Biochemist: The target is arsenate reductase from Methanocorpusculaceae: MPSILFLCTYNSVRSQIAEGVCRQLHPDWNINSAGVARGNISPYVVRCLEESGCDCSNMQAKHLTELPDQTYDVIIVLCENAWGARDHFPKTKKLLFHPIRSPEPWIGEDELSDYRRTRDELRQWMLDELSAVL

The starting nanobody, numbered sequentially along its chain, is: QVQLAESGGGLVQPGGSLRLSCSASGGTDSIYFMGWYRQAPGKQRELVASISTGSIVFTNYADSVKGRFTISRDNVEKRVYLEMNNLKPEDTAVYYCNAEDDYREYWGQGTQVTVSS

The predicted pose of the binder on its target:
């Protein structure tokens, strides 16, 4: 059973989307997310994930120091600023840098369009690439 | 509302040095990273360097600038500096100050750095 940690700066947007998508694709895997600072979960992220069937009632933004002491099979870093803290990450068998642009609520047709783009691109990336990383 | 002000760009010969400065003002208490991106004509904007503003220093550098550029900070004034040494023509770009809080990124207007004989 793979263990995966998604990291971004605040655990507000990108890493939460990644966790939500990955849990839907692999509900039996050990999937978590955190930030190098603790932010607040974006309501746009919650709405975007609920559209795809996420039960998002237990989502929380976390600092990486709040995580259980464990070794991960893969840590996936989704932004440049979080990458700078890599000497402070939990132990991992593999560390992957996959930077993505953070979605914005005013880009696209409506306030969720850019969040859906991010969700869908991460889903496709996980389908195409994630098993090769493990 | 966070505002960023850059200074220090200019024209320099290959092998020369420049120091960029950026200050942040307005609601800066939630800013956890500041840094520099650059964009050359026809290219995508890329990270040059970033530094955390908290008590523990985290830095990040693009591979192309490691060993030549140094980022530093003054947390009291919410100011960052980019010391650029051994400049090359490929460093020619508009350099943008960037700051990140838990909700969004903020960008300066940019400062031109030109490395040319």
């Amino acid at each position: 059973m793979p263990s995966i940690l998604f990291l971004c700066t605040y655990n507000s947007v990108r890493s939460q989307i990644a966790e939500g998508v990955c849990r839907q694709l692999h509900p039996d895997w050990n999937i978590n997310s955190a930030g190098v600072a603790r932010g607040n979960i974006s309501p746009y992220v919650v709405r975007c994930l609920e559209e795809s069937g996420c039960d998002c009632s237990n989502m929380q933004a976390k600092h990486l120091t709040e995580l259980p002491d464990q070794t991960y099979d893969v840590i996936i870093v989704l932004c440049e600023n979080a990458w700078g803290a890599r000497d402070h990450f939990p132990k991992t068998k593999k560390l992957l840098f996959h930077p993505i642009r953070s979605p914005e609520p005013w880009i696209g047709e409506d306030e969720l369009s850019d969040y859906r783009r991010t969700r869908d691109e991460l889903r496709q990336w996980m389908l195409d690439e994630l098993s090769a990383v493990l | 509302q966070v505002q960023l002000a850059e200074s220090g760009g200019g024209l320099v010969q290959p092998g020369g040095s420049l120091r960029l400065s950026c200050s942040a003002s307005g609601g800066t208490d939630s800013i956890y990273f500041m840094g520099w991106y650059r964009q050359a004509p026809g290219k995508q904007r890329e990270l040059v360097a970033s530094i955390s503003t908290g008590s523990i220093v985290f830095t990040n550098y693009a591979d192309s600038v490691k060993g030549r550029f140094t980022i530093s900070r003054d947390n009291v004034e919410k100011r960052v500096y980019l010391e650029m040494n051994n400049l090359k023509p490929e460093d020619t770009a508009v350099y943008y100050c960037n700051a990140e809080d838990d909700y969004r990124e903020y960008w300066g207007q940019g400062t031109q750095v030109t490395v040319s004989s």

Structural biologist: All the structures and outcomes here are computed predictions, not assay measurements.

Biochemist: The first trial changes S to P at position 50 and F to R at position 58, both in CDR2. What happens?

Structural biologist: The predicted effect is negative. In the starting design, binder S50 hydrogen-bonds to target N81, and binder F58 rests against target A85 and H88. Proline lacks the hydroxyl and arginine replaces a ring with a charge, but the variant has no reliable placement, so neither can be singled out. The start remains the baseline.

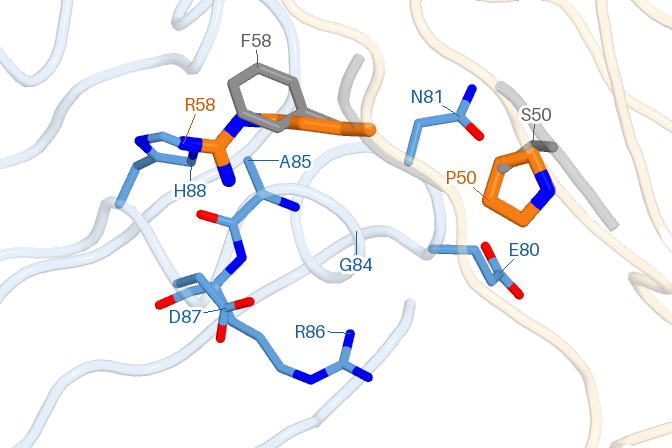
S to P at position 50 and F to R at position 58, overlaid on the earlier pose near target N81, A85 and H88, with old side chains gray, new ones orange and target residues blue. Only one of the repeated predictions is pictured each time, with dashes for its possible hydrogen bonds; the discussion ignores those that don't recur across predictions.

Biochemist: What about I to M at position 31 and Y to D at position 32 in CDR1, with E to S at position 100 and Y to K at position 103 in CDR3?

Structural biologist: That is a better predicted binder, and all four changes carry forward. Binder D32 still touches target Y10 and A37 but loses the backbone hydrogen bond to Y10. Binder S100 gives up glutamate's hydrogen bonds and its salt bridge to target R14, while M31 and K103 make little or no contact. The pose shifts, bringing binder F33 against target Y10 and binder F58 against target V36. With so much lost, the contacts don't readily explain the gain.

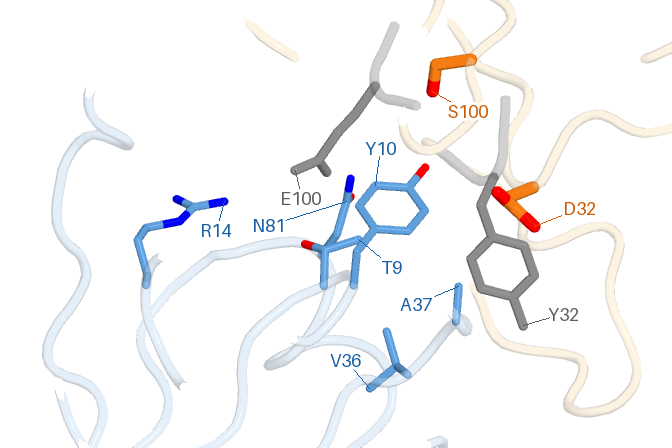
Y to D at position 32 and E to S at position 100, with target T9, Y10, R14, A37 and N81.

Biochemist: Next come F to L at position 33, V to P at position 57, F to N at position 58 and S to P at position 100.

Structural biologist: These are predicted to be severely damaging, so the baseline stays. Binder F33 lies against target T9, Y10 and N81, and binder F58 against target V36, G84 and A85; V57 and S100 only graze the target. The variant cannot be placed with confidence. Losing the rings or constraining the backbone with prolines could each be responsible.

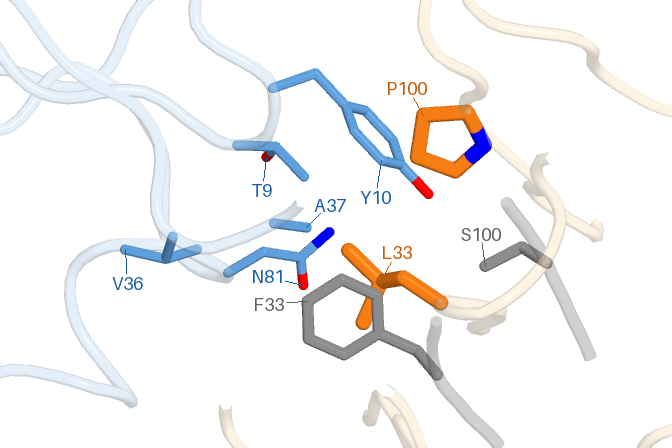
F to L at position 33 and S to P at position 100, near target T9, Y10 and N81.

Biochemist: And I to E at position 56 in CDR2, with S to E at position 100?

Structural biologist: The predicted effect is strongly positive, making this the new baseline. Binder E56 trades isoleucine's broad contact with target H63, L64, T65 and H88 for contact and a hydrogen bond with H88. The restored binder E100 hydrogen-bonds to target T9 and N81, makes a backbone hydrogen bond with Y10 and pairs its negative charge with R14. Serine is too short and uncharged for that role, so glutamate here plausibly contributes, though the two changes aren't separated.

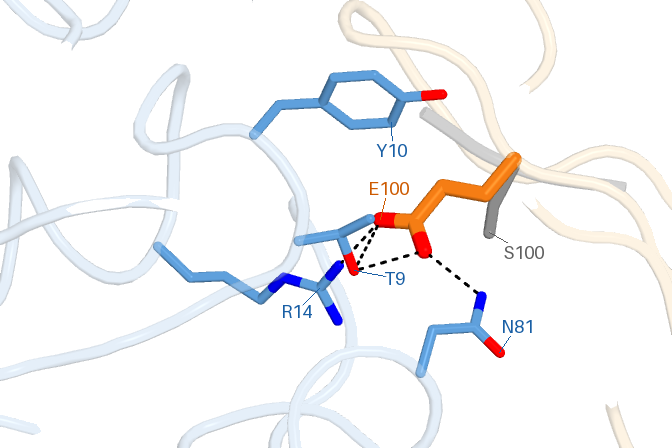
S to E at position 100, with the old binder overlaid on the new pose beside target T9, Y10, R14 and N81.

Biochemist: How does S to I at position 52, in CDR2, fare?

Structural biologist: It is predicted to be highly advantageous and joins the baseline. Serine has no lasting contact there, whereas isoleucine reaches target V36, pairing two nonpolar side chains. The pose shifts: binder Y37 hydrogen-bonds to target N81, and binder F33 and L47 gain backbone hydrogen bonds with target Y10 and E80, respectively, while binder S30 and D32 lose some contacts. This lone change earns the credit, probably through both the hydrophobic contact and the reseating.

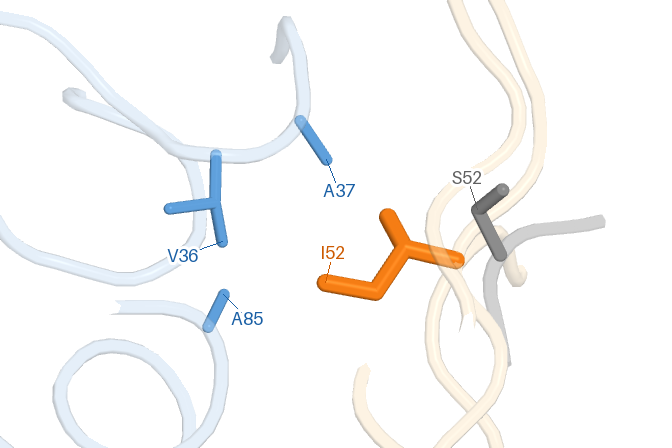
S to I at position 52, with the old binder overlaid on the new pose near target V36, A37 and A85.

Biochemist: What comes of E to H at position 56 and D to Y at position 102?

Structural biologist: The pair is predicted to be tolerated, with no real gain, and isn't kept. Binder E56 by now touches only target T65; histidine adds a hydrogen bond there and reaches target H63. In CDR3, tyrosine loses aspartate's hydrogen bonds to target N40 but lies against target Y10, G39, N40 and W106. Gains and losses may cancel.

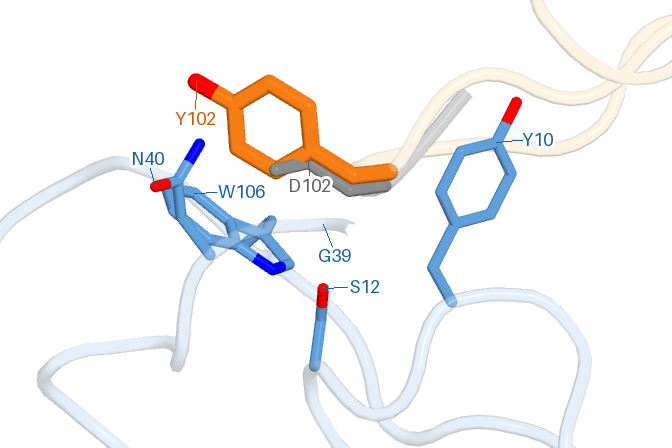
D to Y at position 102, with target Y10, G39, N40 and W106.

Biochemist: Then N to F at position 98 and D to N at position 101, both in CDR3?

Structural biologist: This is a much poorer predicted binder, and is set aside. Binder N98 hydrogen-bonds to target N81, which phenylalanine can only lean against. Position 101 merely brushes target Y10 either way. Binder E100 also loses its bonds to target T9 and R14, and binder E105 its bond to N81. The bulky ring may disrupt this polar network, though the lost charge at 101 could matter too.

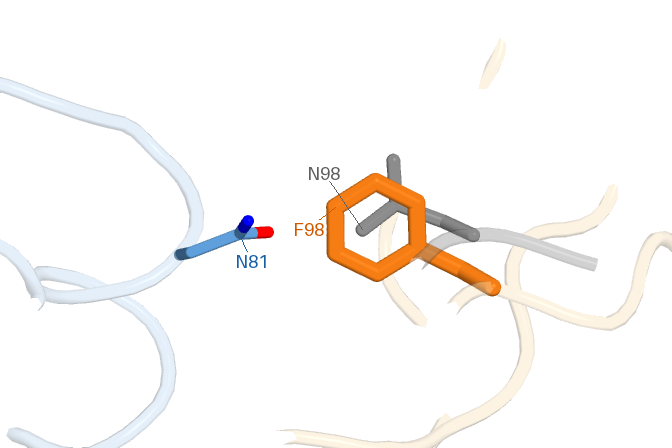
N to F at position 98, beside target N81.

Biochemist: Take S to L at position 55, E to G at position 56, T to Y at position 59 and D to N at position 102.

Structural biologist: The predicted effect is neutral, and the baseline stands. Binder L55 reaches target R38 as well as H63, G56 lets go of target T65, and Y59 gains a backbone hydrogen bond with target H88. Binder N102 keeps a hydrogen bond to the backbone of target N40 and adds one to target S12. Neither acidic side chain seems essential.

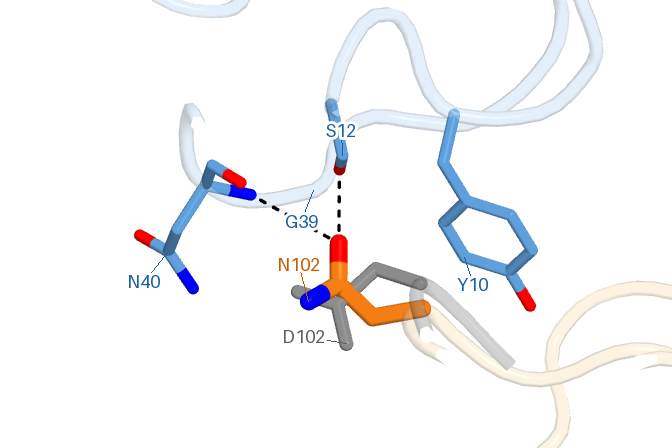
D to N at position 102, with target Y10, S12, G39 and N40.

Biochemist: What about M to V at position 31 and F to T at position 33?

Structural biologist: The predicted effect is strongly negative, so both are dropped. Position 31 hardly meets target Y10 before or after. Binder T33 adds a hydrogen bond to Y10 but loses phenylalanine's contact with target T9. The pose moves, separating binder I52 from target V36 and breaking the hydrogen bond between binder Y37 and target N81. The ring may help seat the binder, although this pair cannot establish that.

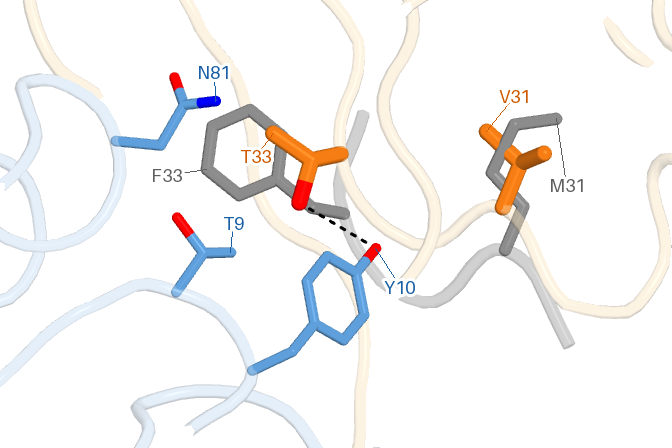
F to T at position 33 and M to V at position 31, near target T9, Y10 and N81.

Biochemist: Now F to I at position 33, I to T at position 52, F to Y at position 58 and E to S at position 100.

Structural biologist: The set is predicted to be very damaging and isn't adopted. In the baseline, binder F33 meets target T9 and N81, I52 meets target V36, F58 meets target H63 and H88, and E100 pairs with target R14. All are altered at once and no dependable pose emerges, so the blame can't be divided.

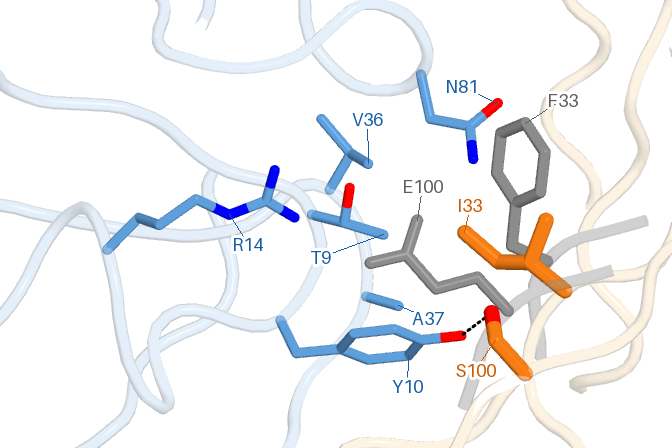
E to S at position 100 and F to I at position 33, near target T9, Y10, R14 and N81.

Biochemist: And S to G at position 30, M to L at position 31, E to D at position 56 and F to L at position 58?

Structural biologist: They are predicted to be tolerated, leaving the baseline in place. Binder G30 gains a backbone hydrogen bond with target Y10, while position 31 stays marginal. The shorter D56 no longer reaches target T65, and L58 keeps target H88 but loses H63. Position 58 apparently can do without a ring.

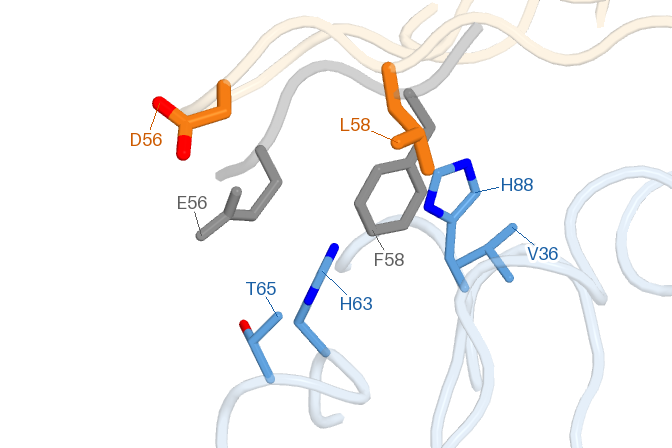
F to L at position 58 and E to D at position 56, near target H63, T65 and H88.

Biochemist: How about F to V at position 33 with R to L at position 104, in CDR3?

Structural biologist: That makes a far poorer predicted binder, which is discarded. Binder L104 gains contact with target E104 and W106. Binder V33 touches target T9, Y10 and N81 but lacks the backbone hydrogen bond with Y10. In the framework, binder L47, N60 and K66 lose their polar links to target E80, H88 and D87, respectively.

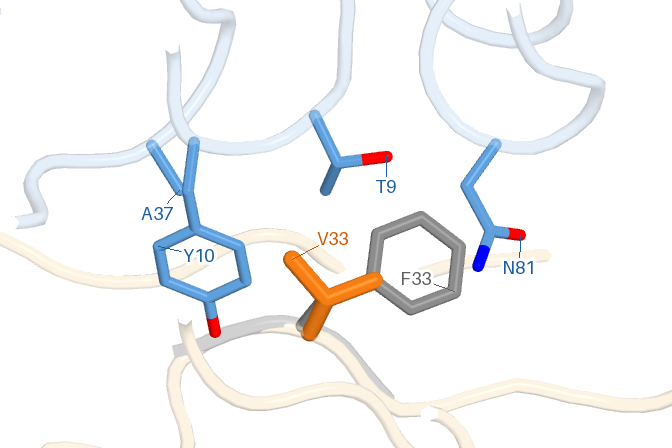
F to V at position 33, with target T9, Y10, A37 and N81.

Biochemist: And F to V at position 33 alone?

Structural biologist: It is predicted to be severely damaging by itself, so F33 stays. Valine again touches target T9, Y10 and N81, yet the backbone hydrogen bond with Y10 goes, as does the one between binder L47 and target E80. Hydrophobicity alone seems insufficient. The ring's size and shape probably matter, which fits the poor predictions for every variant with leucine, threonine or isoleucine here.

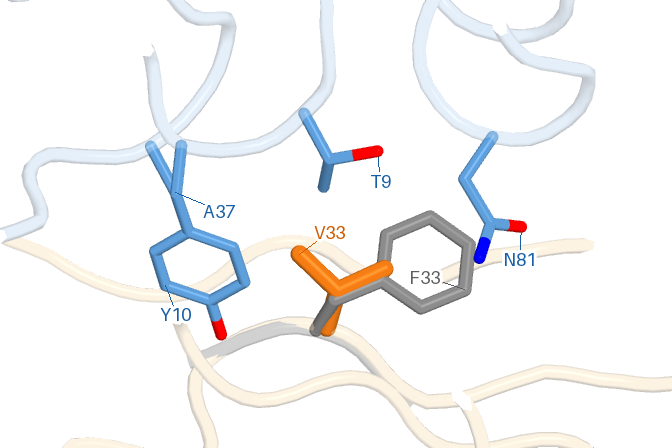
The lone change of F to V at position 33, near target T9, Y10 and N81.

Biochemist: What does S to A at position 30 do?

Structural biologist: The predicted effect is negligible, and the baseline is unchanged. Both side chains only skim target Y10, so the hydroxyl appears dispensable. Binder L47 loses some contact with target E80, at no evident cost.

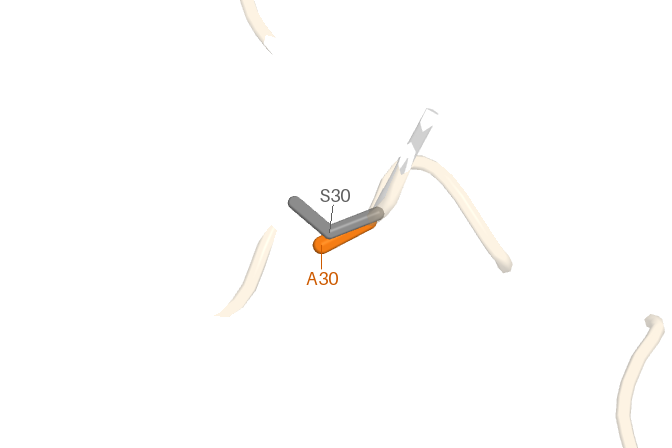
S to A at position 30, with no target residue near enough to draw.

Biochemist: And S to Q at position 55 with F to H at position 58?

Structural biologist: Both together are predicted to be tolerated, but aren't carried forward. Binder Q55 touches target H63 as serine does. Binder H58 retains target H88 and loses H63, like leucine at that position, suggesting that contact with H63 from there is optional.

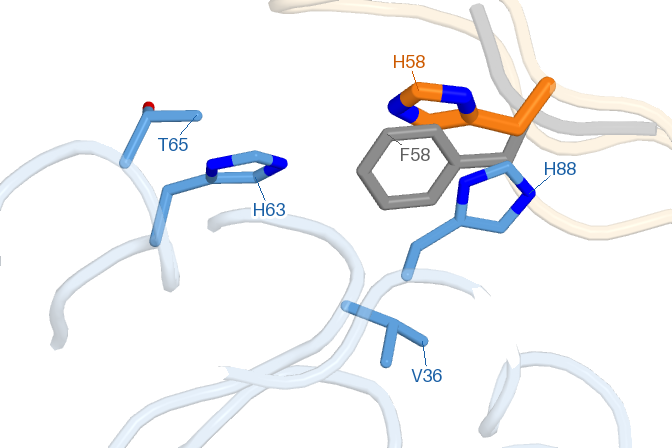
F to H at position 58, near target V36, H63, T65 and H88.

Biochemist: Which design is best overall?

Structural biologist: The baseline from the fifth trial, a far better predicted binder than the start, with a confidently modelled interface. It carries M31, D32, I52, E56 and K103, with E100 restored: QVQLAESGGGLVQPGGSLRLSCSASGGTDSMDFMGWYRQAPGKQRELVASIITGSEVFTNYADSVKGRFTISRDNVEKRVYLEMNNLKPEDTAVYYCNAEDDKREYWGQGTQVTVSS

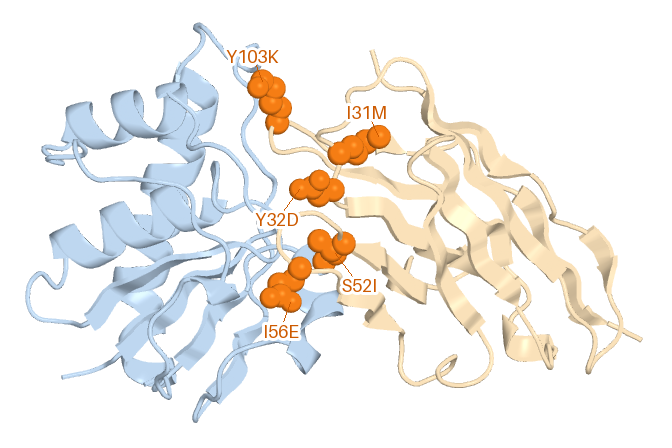
The whole final complex, with the target pale blue, the binder pale orange and side chains that differ from the start as orange spheres.

Biochemist: So what does this target want from a binder?

Structural biologist: The predictions favor phenylalanine at binder position 33, against target T9 and N81, and a hydrophobic isoleucine at 52, against target V36. These have the clearest support, from single changes. They also favor a polar network, with binder E100 reaching target T9, Y10, R14 and N81, and binder Y37, N98 and E105 hydrogen-bonding to N81, though those roles aren't tested in isolation. Binder L47, N60 and K66 add framework contacts along the target's helix from E80 to H88.

Binder positions 30, 31, 55, 56, 58, 59 and 102 accept some substitutions without predicted gain. The predictions argue most firmly against a smaller side chain at 33 and, more tentatively, against a bulky nonpolar residue at 98 or prolines at 50, 57 and 100, which appear only alongside other changes.